Interviewer: The target, an HTH LytTR-type domain-containing protein from a Flavobacteriales bacterium, reads: MMVLRAPLVLRTAHGPQLFDARTLLRFDAEDKYARATTTDGRRIVVLHPLSDLEERLCCGERIGDLLFARTHRSCIVALHHVSGMDKLRNLVFDEHPAAPLSKRAWQELADLLGSLRHRRP

The starting nanobody, numbered sequentially along its chain, reads: QVQLVESGGGLVQAGGTLKLSCAASGSTSGIYLMAWYRQAPGKQRELVASIYFLGSTKYADSVKGRFTISKDNAENTLYLRMNSLKPEDTAVYYCKAGSILSGRYYDYWGQGTQVTVSS

Folding the sequences together gives this model.
Amino acid sequence: MMVLRAPLVLRTAHGPQLFDARTLLRFDAEDKYARATTTDGRRIVVLHPLSDLEERLCCGERIGDLLFARTHRSCIVALHHVSGMDKLRNLVFDEHPAAPLSKRAWQELADLLGSLRHRRP
Amino acid sequence: QVQLVESGGGLVQAGGTLKLSCAASGSTSGIYLMAWYRQAPGKQRELVASIYFLGSTKYADSVKGRFTISKDNAENTLYLRMNSLKPEDTAVYYCKAGSILSGRYYDYWGQGTQVTVSS
Repeated sequence: MMVLRAPLVLRTAHGPQLFDARTLLRFDAEDKYARATTTDGRRIVVLHPLSDLEERLCCGERIGDLLFARTHRSCIVALHHVSGMDKLRNLVFDEHPAAPLSKRAWQELADLLGSLRHRRP
Repeated sequence: QVQLVESGGGLVQAGGTLKLSCAASGSTSGIYLMAWYRQAPGKQRELVASIYFLGSTKYADSVKGRFTISKDNAENTLYLRMNSLKPEDTAVYYCKAGSILSGRYYDYWGQGTQVTVSS
């Protein structure tokens, strides 16, 4: 049995699949569903619209020290994986394409990212 | 430190409306979630509604369509508008804030406000 610190079950085309939520980087809208991108670069369509994922991950019971946020109407981002913001206010990851951020959310997210990035020990 | 002060509770007839307020003060910039919980005598405290720092909301099934959670960012005040109240909504209502500071997560609770719905 694999030891998972943050188990999360998501439906896929091949049935329900158990993910470690720590390995999920972002979800992007794809048609009526979403595409999950993992930290190792896998891209997996999950049979959940972003609104369902938002309710589970952003408003529900927090999974450990992970923080997900609906940063754009087309995107949910794992904030604990964000390394910064670029000149166009996109969210930057190490070795992955930047994620969009709505203008409305900018100030609240910048403040919160500051609080997250000072997690040292 | 975050301080939360609830107000707006009281006695109301079944079918009535009430609006709860929760004023947040102190170190509020790290708040990522605010919520209303309630506890009736002899029962466990249960989530009523929550609102995320970017505006996403969640409601208990028992209050969907009747209650509305909202937040005024300028006033740092959380609200719960309760319509079509029922006797089973009778409880102490608590405000909760989830906060992040220096990478650590903290929960803060208000003292609660009593809501009593008479039939």

Where do they meet?

Designer: The binder's CDR2 lies against target Glu54, Cys58, Cys59 and Ala69, and reaches a helix carrying Leu109 and Leu112. CDR1 and CDR3 meet the target's Arg62 loop and that same helix. All structures and outcomes here are computer predictions, not measurements. Replacements are always in the binder, and contact partners belong to the target.

Interviewer: The first step is Thr57Ile + Ile100Arg + Tyr105Ser. What do the original residues touch?

Designer: Thr57 in CDR2 grazes Cys59. In CDR3, Ile100 packs against Leu112, Ser115 and Leu116, while Tyr105 lies against Arg62 and Asp65, hydrogen-bonding to the latter's backbone. Predicted affinity decreases sharply, with no reliable pose. A charge among leucines may be costly, but no replacement is isolated.

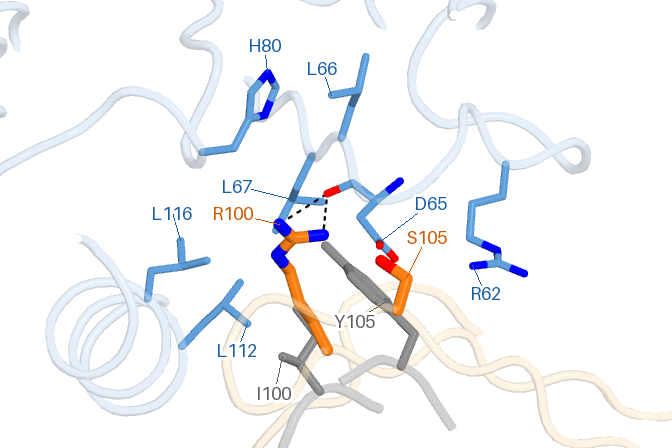
Ile100Arg and Tyr105Ser near target Arg62, Asp65, Leu112 and Leu116, with old side chains gray, new ones orange and target residues blue. The close-ups each come from a single predicted structure, whose polar contacts are dashed; some don't hold up in repeat predictions, and the text doesn't count them.

Interviewer: What about Leu54Phe?

Designer: Leu54 in CDR2 rests on Ala105. The modelled interaction gets weaker, and the pose becomes uncertain. A rigid ring may fit this spot less well than leucine.

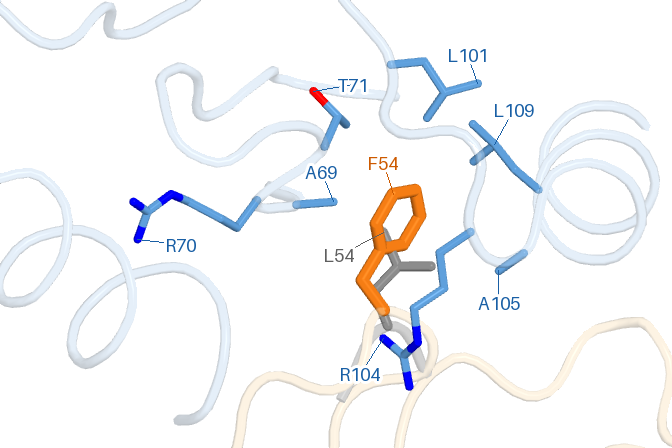
Leu54Phe near target Thr71 and Ala105.

Interviewer: And Gly30Leu, in CDR1?

Designer: Gly30 only brushes Leu112 and Ser115. Predicted affinity is about unchanged. Leucine reaches Asp111, but a hydrocarbon probably gains little from a charged neighbor. The start remains the running best.

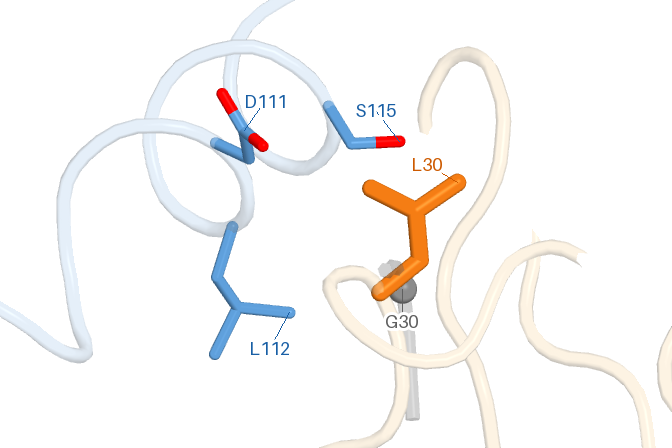
Gly30Leu near target Asp111, Leu112 and Ser115.

Interviewer: How does Ser29Arg + Ser102Leu + Tyr105Gln fare?

Designer: Ser29 in CDR1 grazes Asp111, Ser102 in CDR3 skims Ser115, His118 and Arg119, and Tyr105 sits against Arg62 and Asp65. The modelled interaction gets weaker. Arg29 packs against Asp111, Leu102 makes a backbone hydrogen bond with Ser115, and Gln105 hydrogen-bonds to Arg62 and the backbones of Asp65 and Leu66. Binder Asp107 also gains a salt bridge with Arg62. However, binder Tyr32 stops packing against Arg62, and Ile100 leaves Leu112. The polar gains may not repay the lost packing.

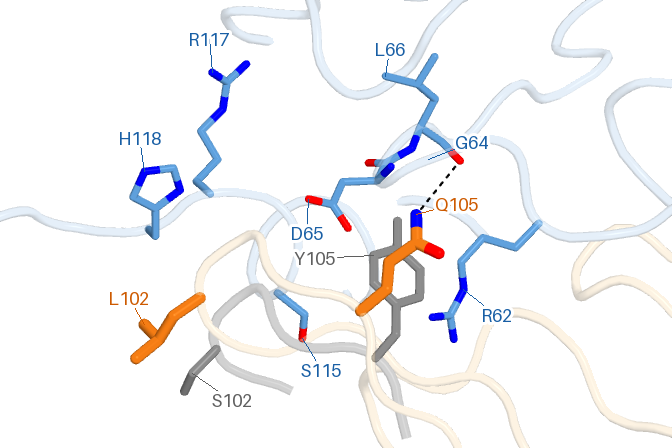
Tyr105Gln and Ser102Leu near target Arg62, Asp65 and Ser115.

Interviewer: What happens with Phe53Tyr?

Designer: Phe53 in CDR2 nestles among Ala69, Glu108, Leu109 and Leu112. Predicted affinity decreases steeply, and no dependable pose emerges. This largely nonpolar pocket may lack room, or a bonding partner, for the hydroxyl.

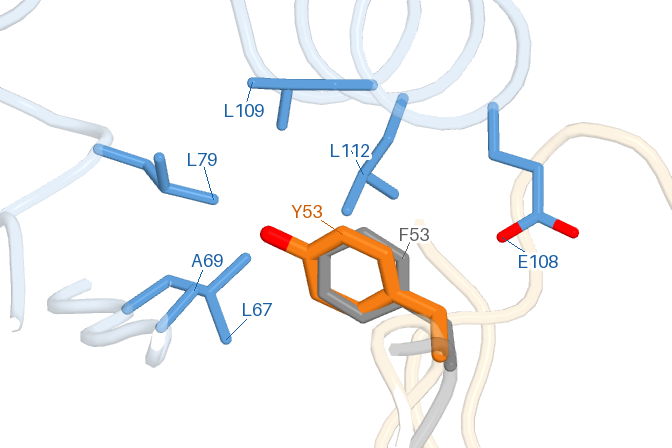
Phe53Tyr near target Ala69, Glu108, Leu109 and Leu112.

Interviewer: Next is Ser56Lys + Ile100Leu + Tyr105Ser.

Designer: Ser56 in CDR2 hydrogen-bonds to Glu54, Ile100 touches Leu112, Ser115 and Leu116, and Tyr105 contacts Arg62 and Asp65. The modelled interaction gets weaker. Lys56 gives up Glu54 for Cys59, Leu100 keeps only the leucines, and Ser105 bonds to Arg62 but loses Asp65. Any of these losses could contribute.

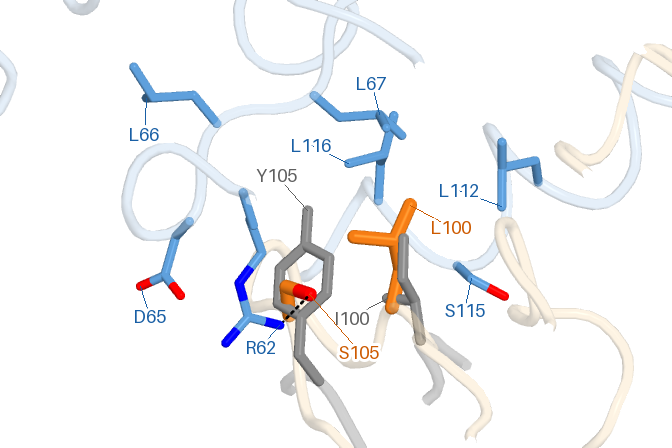
Ile100Leu and Tyr105Ser near target Arg62, Asp65, Leu112 and Leu116.

Interviewer: And Leu33Arg + Ser102Lys + Tyr105Phe?

Designer: Leu33 in CDR1 has no lasting contact, Ser102 skims Ser115, His118 and Arg119, and Tyr105 has its Arg62 and Asp65 contacts. Predicted affinity increases, making this the running best. Arg33 hydrogen-bonds to the backbones of Cys59 and Gly60, while Lys102 makes only glancing contact. Phe105 loses the hydrogen bond but adds packing against Leu67 and Leu116. Glu61 also gains a hydrogen bond from binder Tyr37 and a salt bridge with binder Lys96. Better loop anchoring and nonpolar packing plausibly both help, though the credit can't be divided.

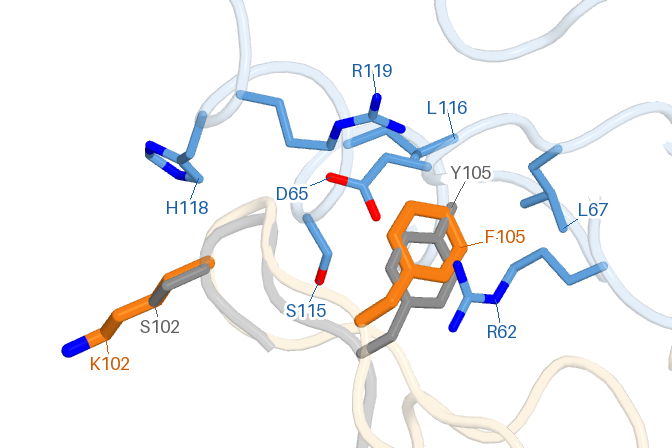
Tyr105Phe and Ser102Lys near target Arg62, Leu67, Ser115 and Leu116.

Interviewer: On that design, what does Ile100Val do?

Designer: Ile100 lies against Leu112, Ser115 and Leu116. The modelled interaction gets stronger, and valine joins the running best. It retains only Ser115 and Leu116, so added contact isn't the explanation. Perhaps the shorter side chain lets its neighbors settle more comfortably.

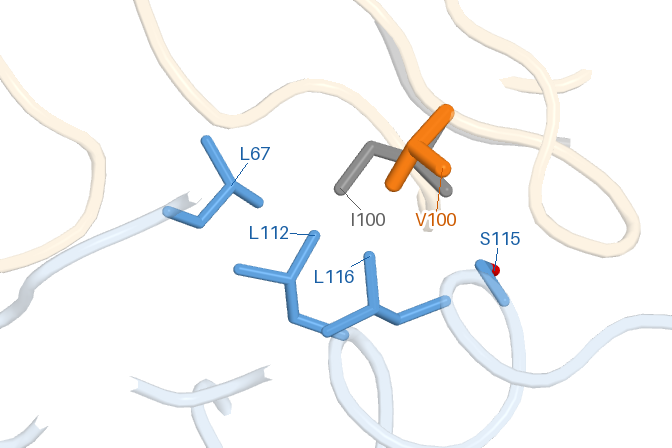
Ile100Val near target Leu112, Ser115 and Leu116.

Interviewer: What about Lys102Arg?

Designer: In the running best, Lys102 forms a backbone-to-backbone hydrogen bond with Ser115. Predicted affinity holds level. Arginine keeps that bond, which doesn't involve the side chain, and lysine stays.

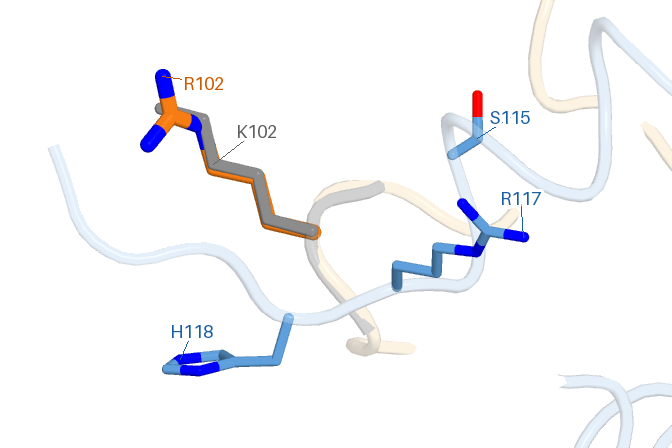
Lys102Arg near target Ser115 and His118.

Interviewer: Then comes Tyr52Phe + Lys58Trp + Lys102Asp.

Designer: In CDR2, Tyr52 packs against Cys58, Phe68 and Ala69 and hydrogen-bonds to the Phe68 backbone, while Lys58 lies along Glu55 and Cys59. Lys102 has its Ser115 bond. Predicted affinity decreases. Phe52 exchanges Phe68 for Leu67, Trp58 bonds to Glu55 but leaves Cys59, and Asp102 keeps Ser115 while adding a hydrogen bond to His118. Binder Phe53 and Ser56 lose packing against Ala69 and Glu54 respectively. That suggests CDR2 sits less well, though no single cause is isolated.

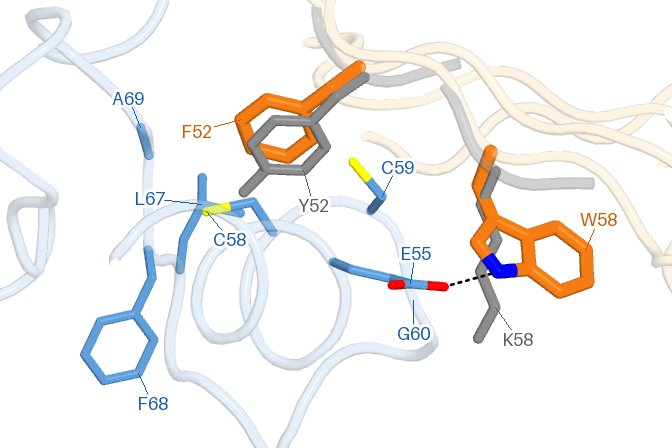
Tyr52Phe and Lys58Trp near target Glu55, Cys58, Cys59 and Phe68.

Interviewer: And Gly98Ser, in CDR3?

Designer: Gly98 has no consistent contact with the target. The modelled interaction stays much the same. Serine finds no partner either, and isn't kept.

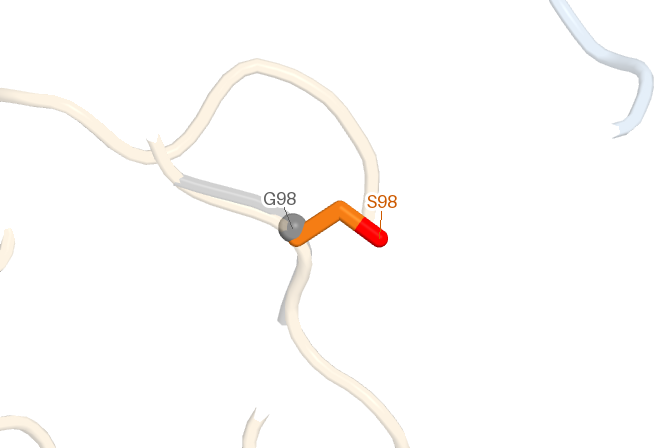
Gly98Ser, with no target residue close enough to draw.

Interviewer: How about Phe105His?

Designer: Phe105 packs against Arg62, Asp65, Leu67 and Leu116. Predicted affinity decreases greatly, leaving no trustworthy pose. A smaller, more polar ring is probably a poor partner for the two leucines.

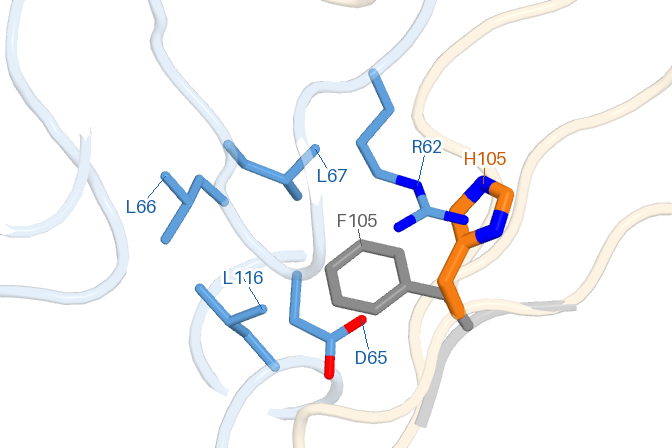
Phe105His, laid onto the earlier design's pose, near target Arg62, Asp65, Leu67 and Leu116.

Interviewer: What does Lys102Ser do?

Designer: Lys102 holds Ser115 through its backbone. Predicted affinity hardly moves, and serine makes the same bond. Lysine remains, but this return to the original residue suggests it added little when it arrived with Arg33 and Phe105.

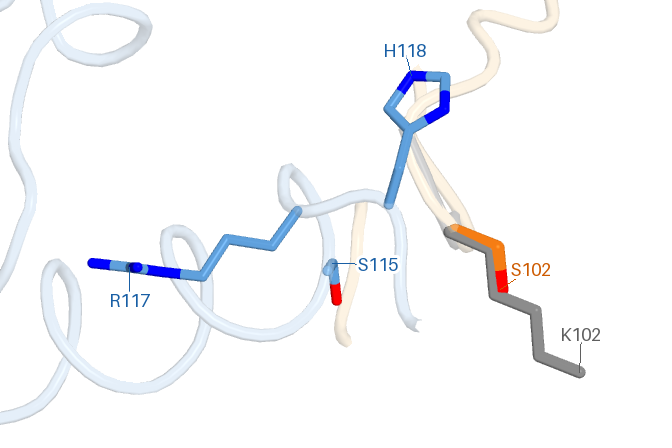
Lys102Ser near target Ser115 and His118.

Interviewer: And Leu54Trp?

Designer: Leu54 still rests on Ala105. The modelled interaction gets much weaker, with no reliable pose. Together with the phenylalanine result, this suggests limited room for aromatic bulk.

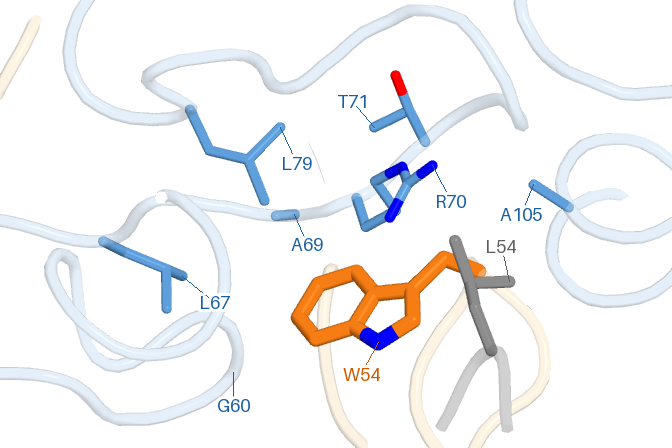
Leu54Trp near target Ala69, Thr71 and Ala105.

Interviewer: What happens with Tyr52Ser?

Designer: Tyr52 contacts Cys58, Phe68 and Ala69, with its hydrogen bond to the Phe68 backbone. Predicted affinity increases, and this becomes the running best. Serine merely brushes Cys58 and Cys59, so its own contacts don't explain the gain. Removing the ring may let CDR2 seat better, and binder Phe53 now reaches Leu79 too.

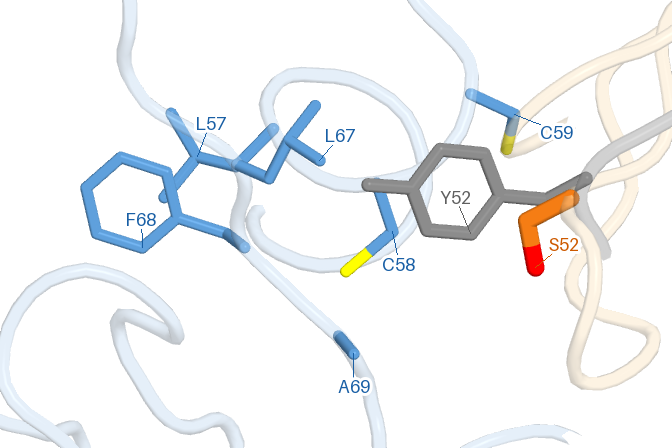
Tyr52Ser near target Cys58, Cys59, Phe68 and Ala69.

Interviewer: And Ser56Ile?

Designer: Ser56 packs against Glu54 and hydrogen-bonds to it. The modelled interaction gets far weaker, and the pose is uncertain. Isoleucine's side chain can't make that bond, and probably crowds the carboxylate with hydrocarbon.

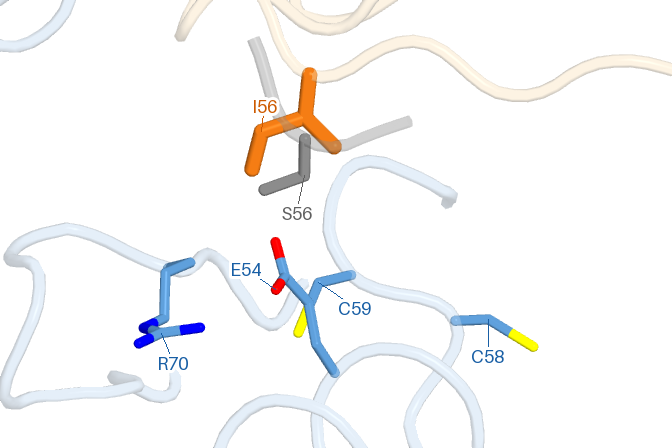
Ser56Ile near target Glu54, Cys58 and Cys59.

Interviewer: What about Phe53Trp?

Designer: Phe53 sits among Ala69, Leu79, Glu108, Leu109 and Leu112. Predicted affinity decreases sharply. Tryptophan touches the same residues, so the contacts alone don't account for it. As with tyrosine, a larger, more polar side chain may strain a snug pocket.

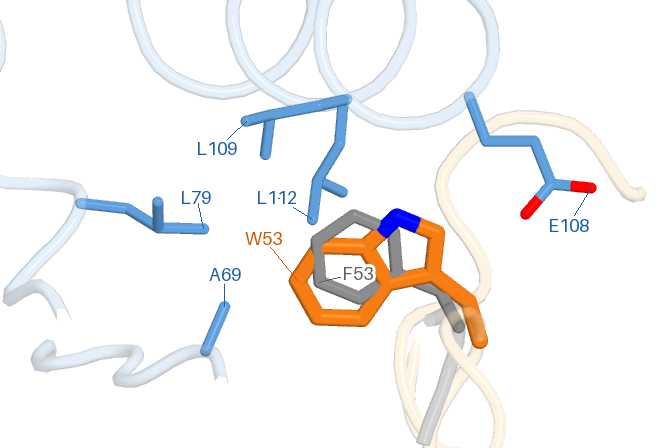
Phe53Trp near target Ala69, Leu79, Glu108, Leu109 and Leu112.

Interviewer: Which design is best overall?

Designer: The one carrying Leu33Arg + Tyr52Ser + Ile100Val + Ser102Lys + Tyr105Phe. Its modelled interaction is far stronger than the start's, and its interface is confidently predicted.

Its sequence is: QVQLVESGGGLVQAGGTLKLSCAASGSTSGIYRMAWYRQAPGKQRELVASISFLGSTKYADSVKGRFTISKDNAENTLYLRMNSLKPEDTAVYYCKAGSVLKGRFYDYWGQGTQVTVSS

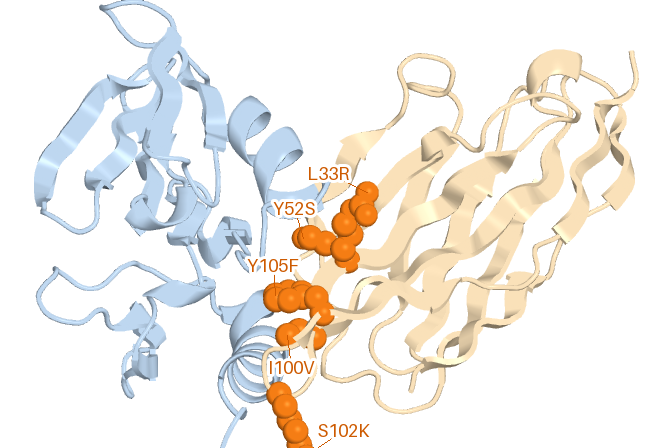
The whole final complex, with the target pale blue, the binder pale orange and side chains that differ from the start as orange spheres.

Interviewer: So what does this target want from a binder?

Designer: The predictions favor closely fitted nonpolar side chains: Phe53 in the pocket by Leu109 and Leu112, Leu54 against Thr71 and Ala105, Val100 against Ser115 and Leu116, and Phe105 reaching Leu67 and Leu116.

Around these, they favor a small hydrogen-bonding residue at 56 for Glu54, and serine over tyrosine at 52. Binder Arg33 and Ser50 hold the Cys59 backbone, Tyr32 bonds to Arg62, and framework Tyr37 and Asn73 bond to Glu61 and Glu108, though none of these is tested alone. Binder positions 102 and 103 meet Ser115 through their backbones, and lysine, arginine and serine all serve at 102.

The predictions argue against enlarging Phe53, putting aromatics at 54, placing isoleucine at 56, or trading Phe105 for histidine. Fit appears to matter more than the number of contacts.